Engineer: The target is a RidA family protein from Actinomycetes: MIQSISGQTAMSKEGKHEHNGDVAAQLALSIDNIEAVLAEAGMSLSNLVRLNVYTTDVDLLFQHHGVLAGRLGAAGVSPTTTMLGVMRLAIPGQMVELEGTAVA

The starting nanobody, numbered sequentially along its chain, is: QVQLVESGGGLVQAGASLRLSCAASGSLSTVRIIIEGWYRQAPGKQRELVAAINNLGDTLNYADSVKGRFTISRDRAKNMVYLQMNSLKPEDTAVYYCNFLYQRGREFRYSWGQGTQVTVSS

The predicted pose of the binder on its target:
Amino acid sequence: MIQSISGQTAMSKEGKHEHNGDVAAQLALSIDNIEAVLAEAGMSLSNLVRLNVYTTDVDLLFQHHGVLAGRLGAAGVSPTTTMLGVMRLAIPGQMVELEGTAVA
Amino acid sequence: QVQLVESGGGLVQAGASLRLSCAASGSLSTVRIIIEGWYRQAPGKQRELVAAINNLGDTLNYADSVKGRFTISRDRAKNMVYLQMNSLKPEDTAVYYCNFLYQRGREFRYSWGQGTQVTVSS
């Protein structure tokens, strides 16, 4: 089973973007939202095989990359990963977006 | 690929020091190392970043709980990364993992060691 994961960002269940100005908190919530999408398909982070990381500030993301690395490490997974700096993301205040692919 | 092996863990008393080492090996000439770091995971907790250093040698950050007590360093010639841990406390008890973020071509990869146990008794 292959699950495509559309771009996830720091969106609350109520549809509000959270943690403006805080890339670490946005990254953490974005990972939580990936986890929620995977759970709907009966999967977990351990099923990730591919991850794309988009950010408006690569240097700041790298200062806080441990948020992502820690979650992937605890899940025992090492997906192939692309990390890109972009000029803007679609939601005002958004600093990070994650998309990916999982396989079970 | 890049392989990592941690060493230097053990059981020590509160207030003691330990030095962890991470030896990197494998296809190091074909990759560009971006970030080197130490992480730890206590039972029932998420894995957390302890310290990281970038490809320019700048220390990126330390966890607040270890600032002033722990120092990350590296030796590029020997492909080693170190964590000097001073004034150890029981709350530092965890499995410590070495992690590299590296680039091979256009692909970014994480590599983890198997971990080394640090236990600090009061």

All structures and binding effects here are computed estimates, untested by experiment.

What does Y110S, in CDR3, do?

Analyst: Predicted affinity falls. The binder's Tyr110 lies against the target's His65, Ala69, Leu72 and Met83, and its backbone hydrogen-bonds to Ser78. With serine, the complex cannot be modeled reliably. Such a small side chain probably leaves that largely nonpolar patch uncovered.

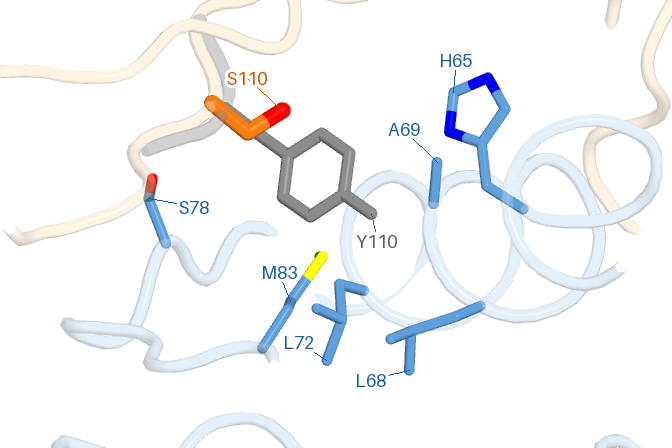
Y110S laid onto the earlier design's pose near the target's His65, Ala69, Leu72 and Met83, with the old side chain gray, the new one orange and target residues blue. Here and below, any dashes link polar atoms that lie close in one sampled model; the text counts only contacts that most of the models share.

Engineer: How about I35W in CDR1?

Analyst: It is predicted to diminish binding. The binder's Ile35 rests on Phe62 and His65 of the target helix, and the mutant finds no dependable docking position. Tryptophan may be too bulky for that space. The starting design remains the template.

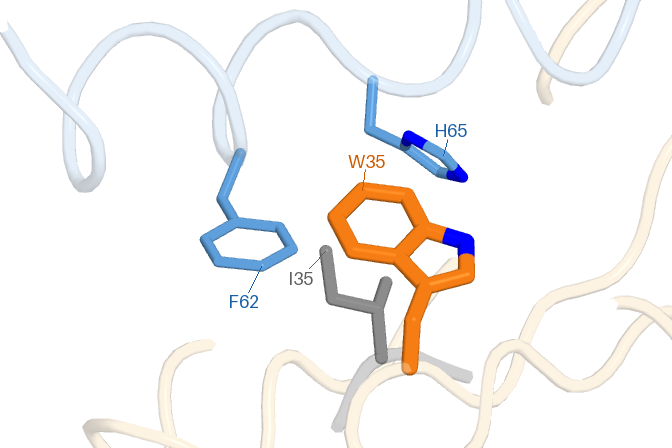
I35W beside the target's Phe62 and His65.

Engineer: And R109K in CDR3?

Analyst: That is a predicted loss, so arginine stays. The binder's Arg109 only grazes the target's Ser78 and Thr80, and lysine keeps the positive charge, yet the mutant's placement becomes uncertain. Those faint contacts don't explain it.

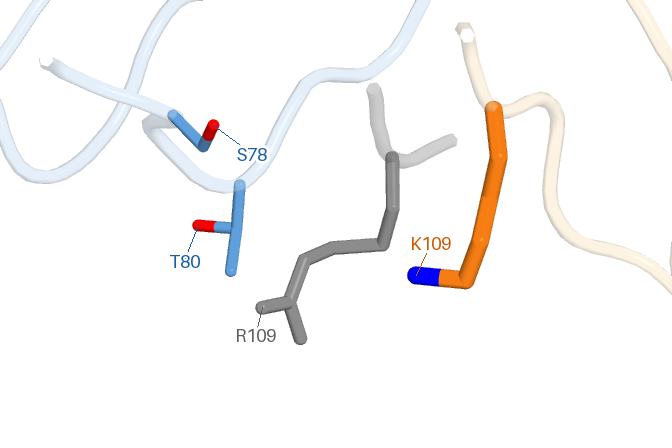
R109K near the target's Ser78 and Thr80.

Engineer: What happens with I35E?

Analyst: Predicted affinity rises, and this mutant becomes the template. Glu35 gives up isoleucine's contact with the target's Phe62, but stays against His65 and adds a hydrogen bond to it. A carboxylate is a good acceptor for a histidine NH, which may explain why it suits this spot better than isoleucine or tryptophan. Elsewhere in the binder, Leu56 and Phe108 settle onto Phe62, while Ile34 leaves it and Leu101 loses touch with Met83.

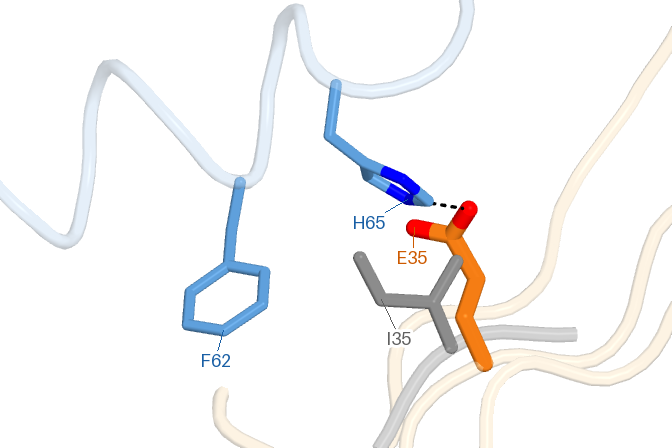
I35E with the target's Phe62 and His65.

Engineer: What does L101F do in CDR3?

Analyst: It brings a predicted gain and joins I35E in the template. Leucine touches the target's Phe62 and His65, and phenylalanine keeps both while reaching Met83. The larger ring plausibly fills the space among the three more completely.

The binder's Ile34 also returns to Phe62, Asn54 hydrogen-bonds to that residue's backbone, and Arg47 meets Ala74. In exchange, Phe108 stops packing against the target's Thr81, and Tyr110 loses its backbone bond to Ser78.

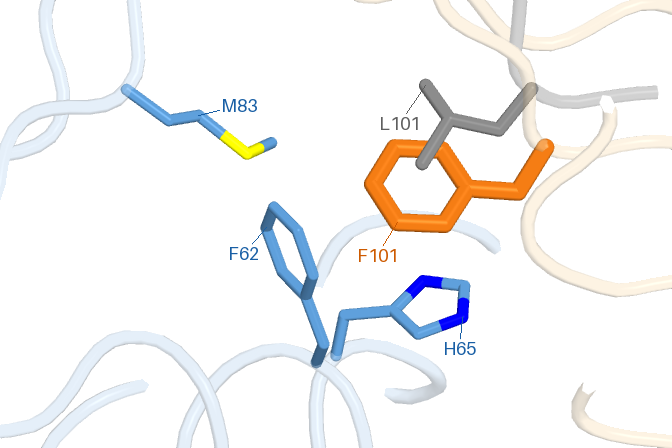
L101F among the target's Phe62, His65 and Met83.

Engineer: How does R109K fare on this template?

Analyst: Here it is predicted to boost binding, and it is carried forward. Arginine and lysine both just brush the target's Ser78, so again the contacts offer no explanation. The same swap was unfavorable before I35E+L101F, which suggests that its effect depends on the rest of the binder.

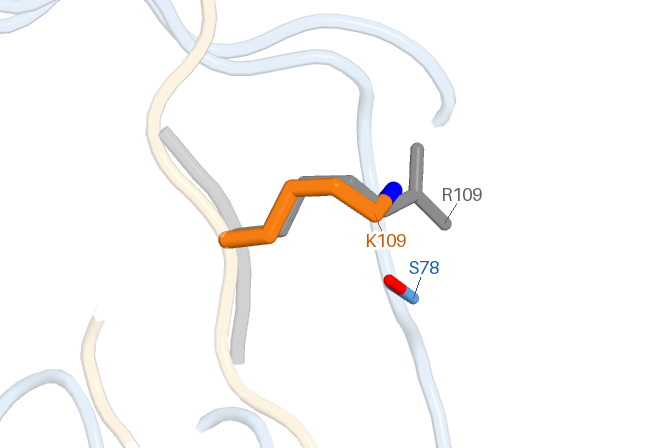
R109K near the target's Ser78.

Engineer: What about the neighboring position, with F108L?

Analyst: Predicted affinity falls sharply. The binder's Phe108 sets its ring against the target's Phe62 and Met83, while its backbone hydrogen-bonds to the backbone of Thr81 in a strand. The leucine mutant has no trustworthy pose. Leucine could in principle make the same backbone bond, so the broad aromatic ring is probably what holds this part of CDR3 in place.

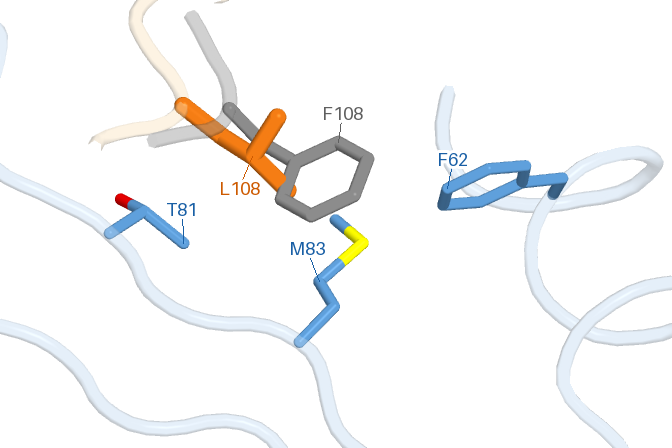
F108L with the target's Phe62, Thr81 and Met83.

Engineer: And Y110A?

Analyst: The result is a large predicted loss. In the current template, Tyr110 hydrogen-bonds to the target's His65 and nestles against it, Leu68, Ala69 and Leu72. With alanine, no convincing arrangement of the complex emerges. As with serine, a short side chain presumably cannot span this stretch of helix.

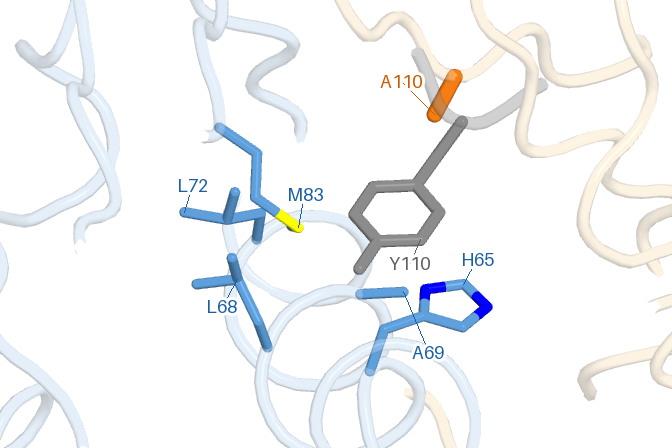
Y110A facing the target's His65, Leu68, Ala69 and Leu72.

Engineer: What does T59N do in CDR2?

Analyst: It is predicted to diminish binding. The binder's Thr59 hydrogen-bonds to the target's Gln63, whereas asparagine hardly reaches that residue. The binder's Asn54 also loses its hold on Gln63 and its bond to the Phe62 backbone, although Tyr110 gains a bond to the backbone of His65. Both side chains are polar, so the geometry of threonine's hydroxyl seems to matter to this small network.

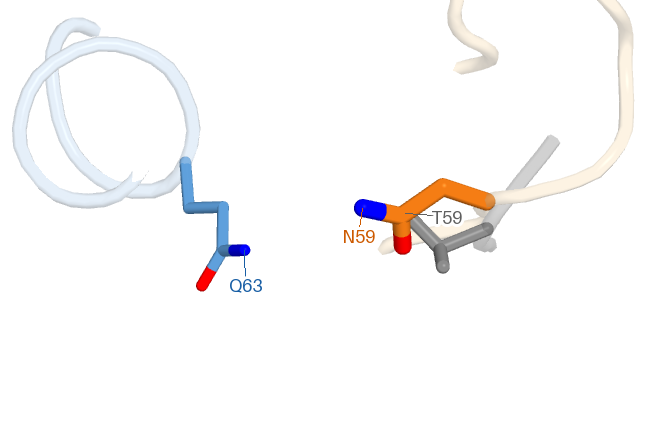
T59N beside the target's Gln63.

Engineer: How does F101W compare with the template?

Analyst: Predicted affinity falls steeply. Tryptophan touches the same target residues as phenylalanine, namely Phe62, His65 and Met83, but the surroundings change. The binder's Ile34 comes off Phe62, and Asn54 loses its hydrogen bonds to the Phe62 backbone and Gln63. New bonds appear from Arg47 to the target's Gly73 and from Tyr110 to His65 and Ser78, all involving backbone atoms, without making up the difference. The double ring may be large enough to nudge CDR1 and CDR2 out of position.

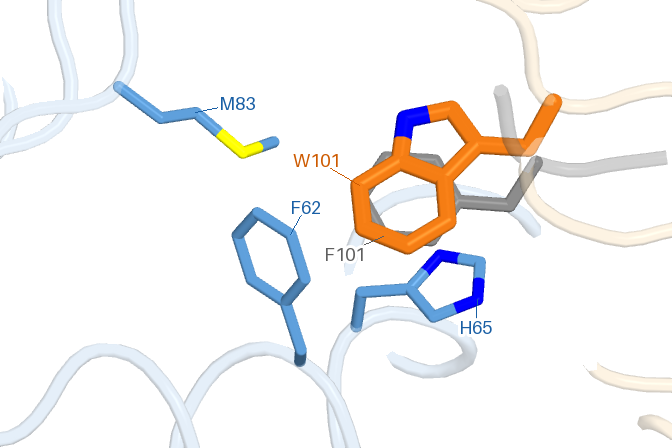
F101W among the target's Phe62, His65 and Met83.

Engineer: What about N54F in CDR2?

Analyst: That gives a heavy predicted loss. The binder's Asn54 sits against the target's Gln63 and hydrogen-bonds to both it and the Phe62 backbone. Phenylalanine can form neither bond and simply leans on Phe62. Thr59 loses its bond to Gln63 too, while Arg47 picks up one to the target's Gly73 backbone. An added nonpolar contact appears to be a poor trade for a well-placed amide here.

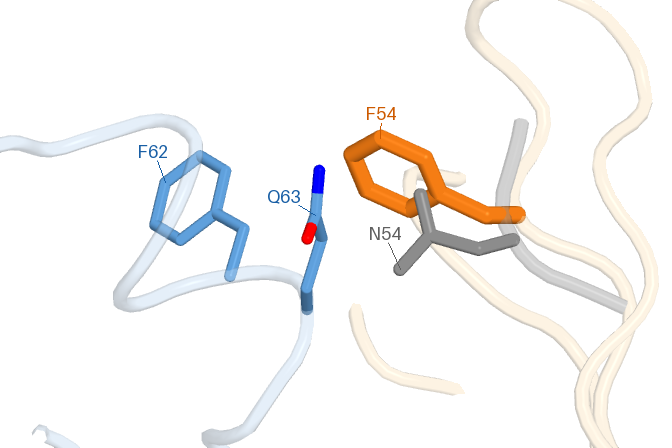
N54F with the target's Phe62 and Gln63.

Engineer: And Y110W?

Analyst: Predicted affinity is essentially unchanged, and the template keeps tyrosine. Tryptophan retains a hydrogen bond to the target's His65 and still covers Leu68, Ala69 and Leu72. It trades packing against His65 for contact with Thr81 and Met83, and the binder's Arg47 adds a bond to the Gly73 backbone. Like tyrosine, tryptophan combines a large ring with a hydrogen-bond donor, which is probably why it can stand in.

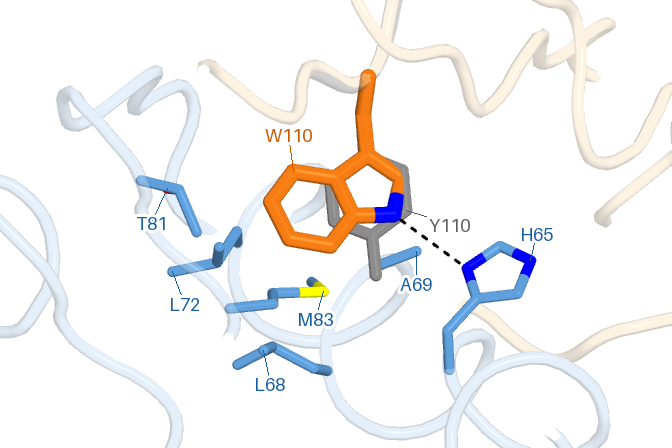
Y110W against the target's His65, Leu68, Ala69, Leu72, Thr81 and Met83.

Engineer: What is the effect of E107A in CDR3?

Analyst: It is predicted to diminish binding greatly. The binder's Glu107 lies along the target's Thr80, while alanine only skims Thr80 and Thr81. Over in CDR2, both Asn54 and Thr59 let go of the target's Gln63. Glutamate's longer side chain may steady the binder's orientation, though one swap cannot separate its length from its charge.

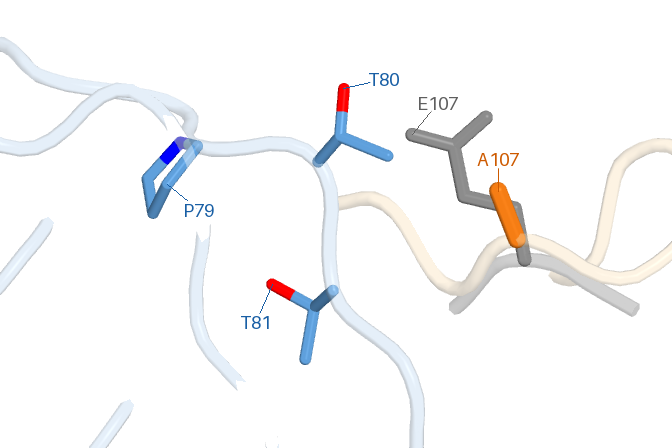
E107A near the target's Pro79, Thr80 and Thr81.

Engineer: How about R32M in CDR1?

Analyst: Predicted affinity falls a long way. Neither arginine nor methionine makes lasting contact with the target, so direct contacts don't account for it. The binder's Asn54 and Thr59 again lose their hydrogen bonds to the target's Gln63, hinting that Arg32 supports the loops indirectly.

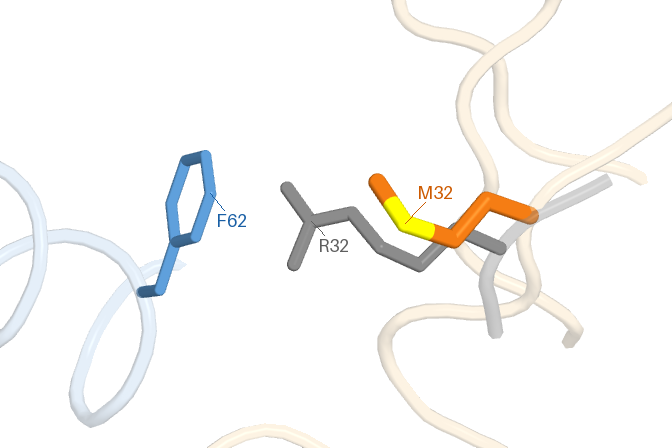
R32M shown with the target's Phe62.

Engineer: What does Y110H do?

Analyst: It produces a large predicted loss, and the mutant cannot be docked with any certainty. Histidine is aromatic and can hydrogen-bond, but it is shorter and more polar than tyrosine. It may be unable to reach the target's His65 while covering Leu68, Ala69 and Leu72.

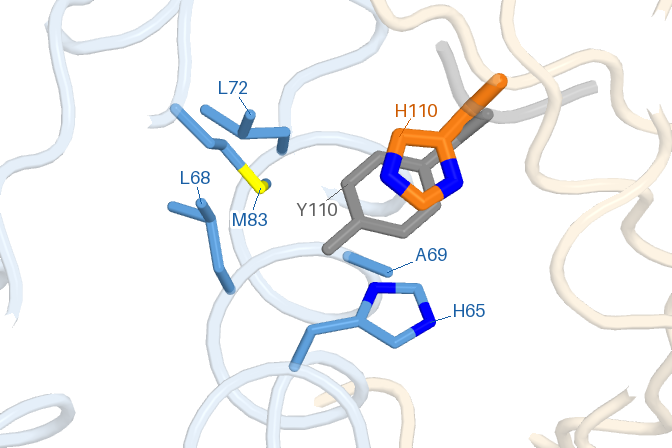
Y110H facing the target's His65, Leu68, Ala69 and Leu72.

Engineer: And F101L, which restores the starting residue?

Analyst: The reversal is predicted to diminish binding markedly. Leucine keeps the target's Phe62 and His65 but falls short of Met83, and the binder's Asn54 loses its ties to Phe62 and Gln63. Phe108 regains its packing on the target's Thr81 and Tyr110 its bond to Ser78, largely undoing the earlier rearrangement. With leucine apparently too small and tryptophan too large, phenylalanine looks like the closest fit.

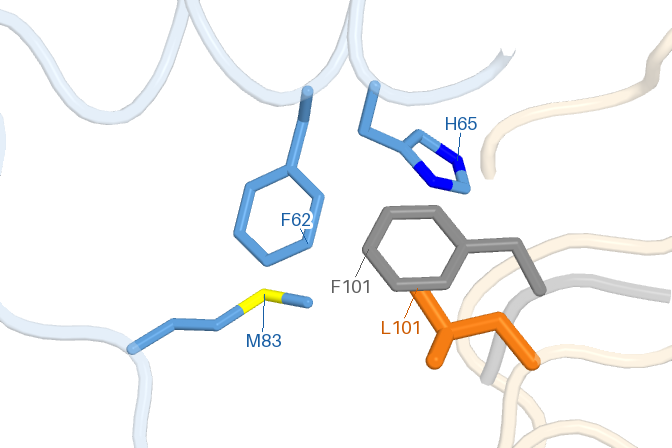
F101L among the target's Phe62, His65 and Met83.

Engineer: What happens with R32L?

Analyst: Predicted affinity falls substantially. Leucine makes no stable contact with the target either, and the binder's Asn54 and Thr59 once more release Gln63, although Tyr110 gains a bond to the target's His65 backbone. Two nonpolar replacements now behave alike, so arginine's charge or hydrogen bonding may help organize the binder. The contacts don't show how.

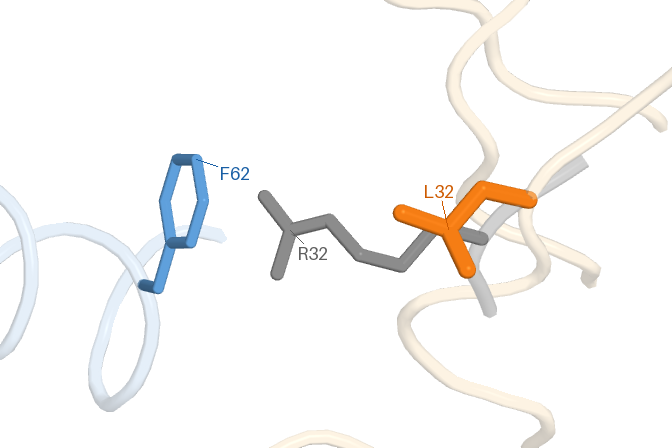
R32L shown with the target's Phe62.

Engineer: How does Y110F fare?

Analyst: It is a major predicted loss, with no reliable bound structure. Phenylalanine lacks only the hydroxyl of tyrosine, which in the template hydrogen-bonds to the target's His65. Taken with serine, alanine, histidine and tryptophan, this suggests that the position needs both a large ring and a polar group with enough reach.

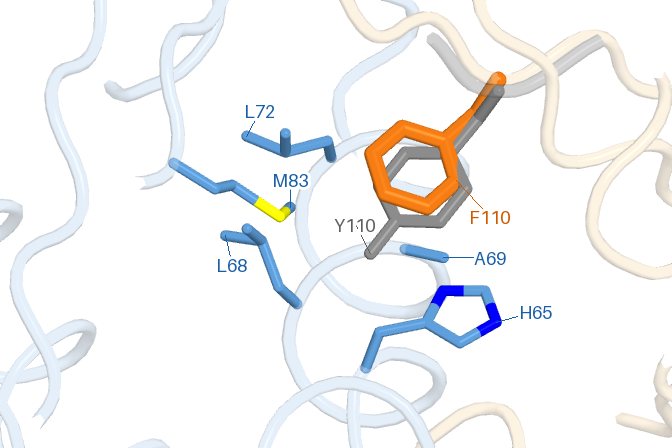
Y110F facing the target's His65, Leu68, Ala69 and Leu72.

Engineer: Which design is best overall?

Analyst: The template carrying I35E+L101F+R109K, which shows a large predicted gain over the start and has a confidently modeled interface. Its sequence is: QVQLVESGGGLVQAGASLRLSCAASGSLSTVRIIEEGWYRQAPGKQRELVAAINNLGDTLNYADSVKGRFTISRDRAKNMVYLQMNSLKPEDTAVYYCNFFYQRGREFKYSWGQGTQVTVSS

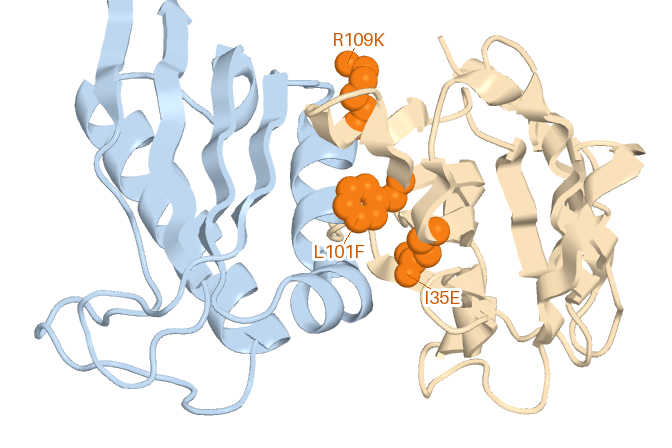
The whole final complex, with the target pale blue, the binder pale orange and the side chains that differ from the start as orange spheres.

Engineer: So what does this target want from a binder?

Analyst: The predictions favor aromatic cover over the target's helix and the neighboring Met83, fixed by a few precise hydrogen bonds. In the binder, that means phenylalanine at 101 and 108 against Phe62 and Met83, with the backbone of 108 paired to Thr81. Position 110 calls for tyrosine or tryptophan, covering Leu68, Ala69 and Leu72 while bonding to His65.

On the polar side, they favor the binder's Glu35 for His65, and Asn54 and Thr59 for Gln63, whose bonds break in many of the unfavorable mutants. Glu107 and Arg32 are worth keeping despite little or no contact, and lysine at 109 is favored only in the improved background. The binder's framework residues Tyr39, Arg47 and Trp112 also line the helix, but no swap probes them.

The predictions argue against tryptophan at 35 or 101, leucine at 101 or 108, nonpolar replacements at 32 or 54, asparagine at 59, alanine at 107, and anything at 110 that lacks either the size or the hydrogen-bonding group.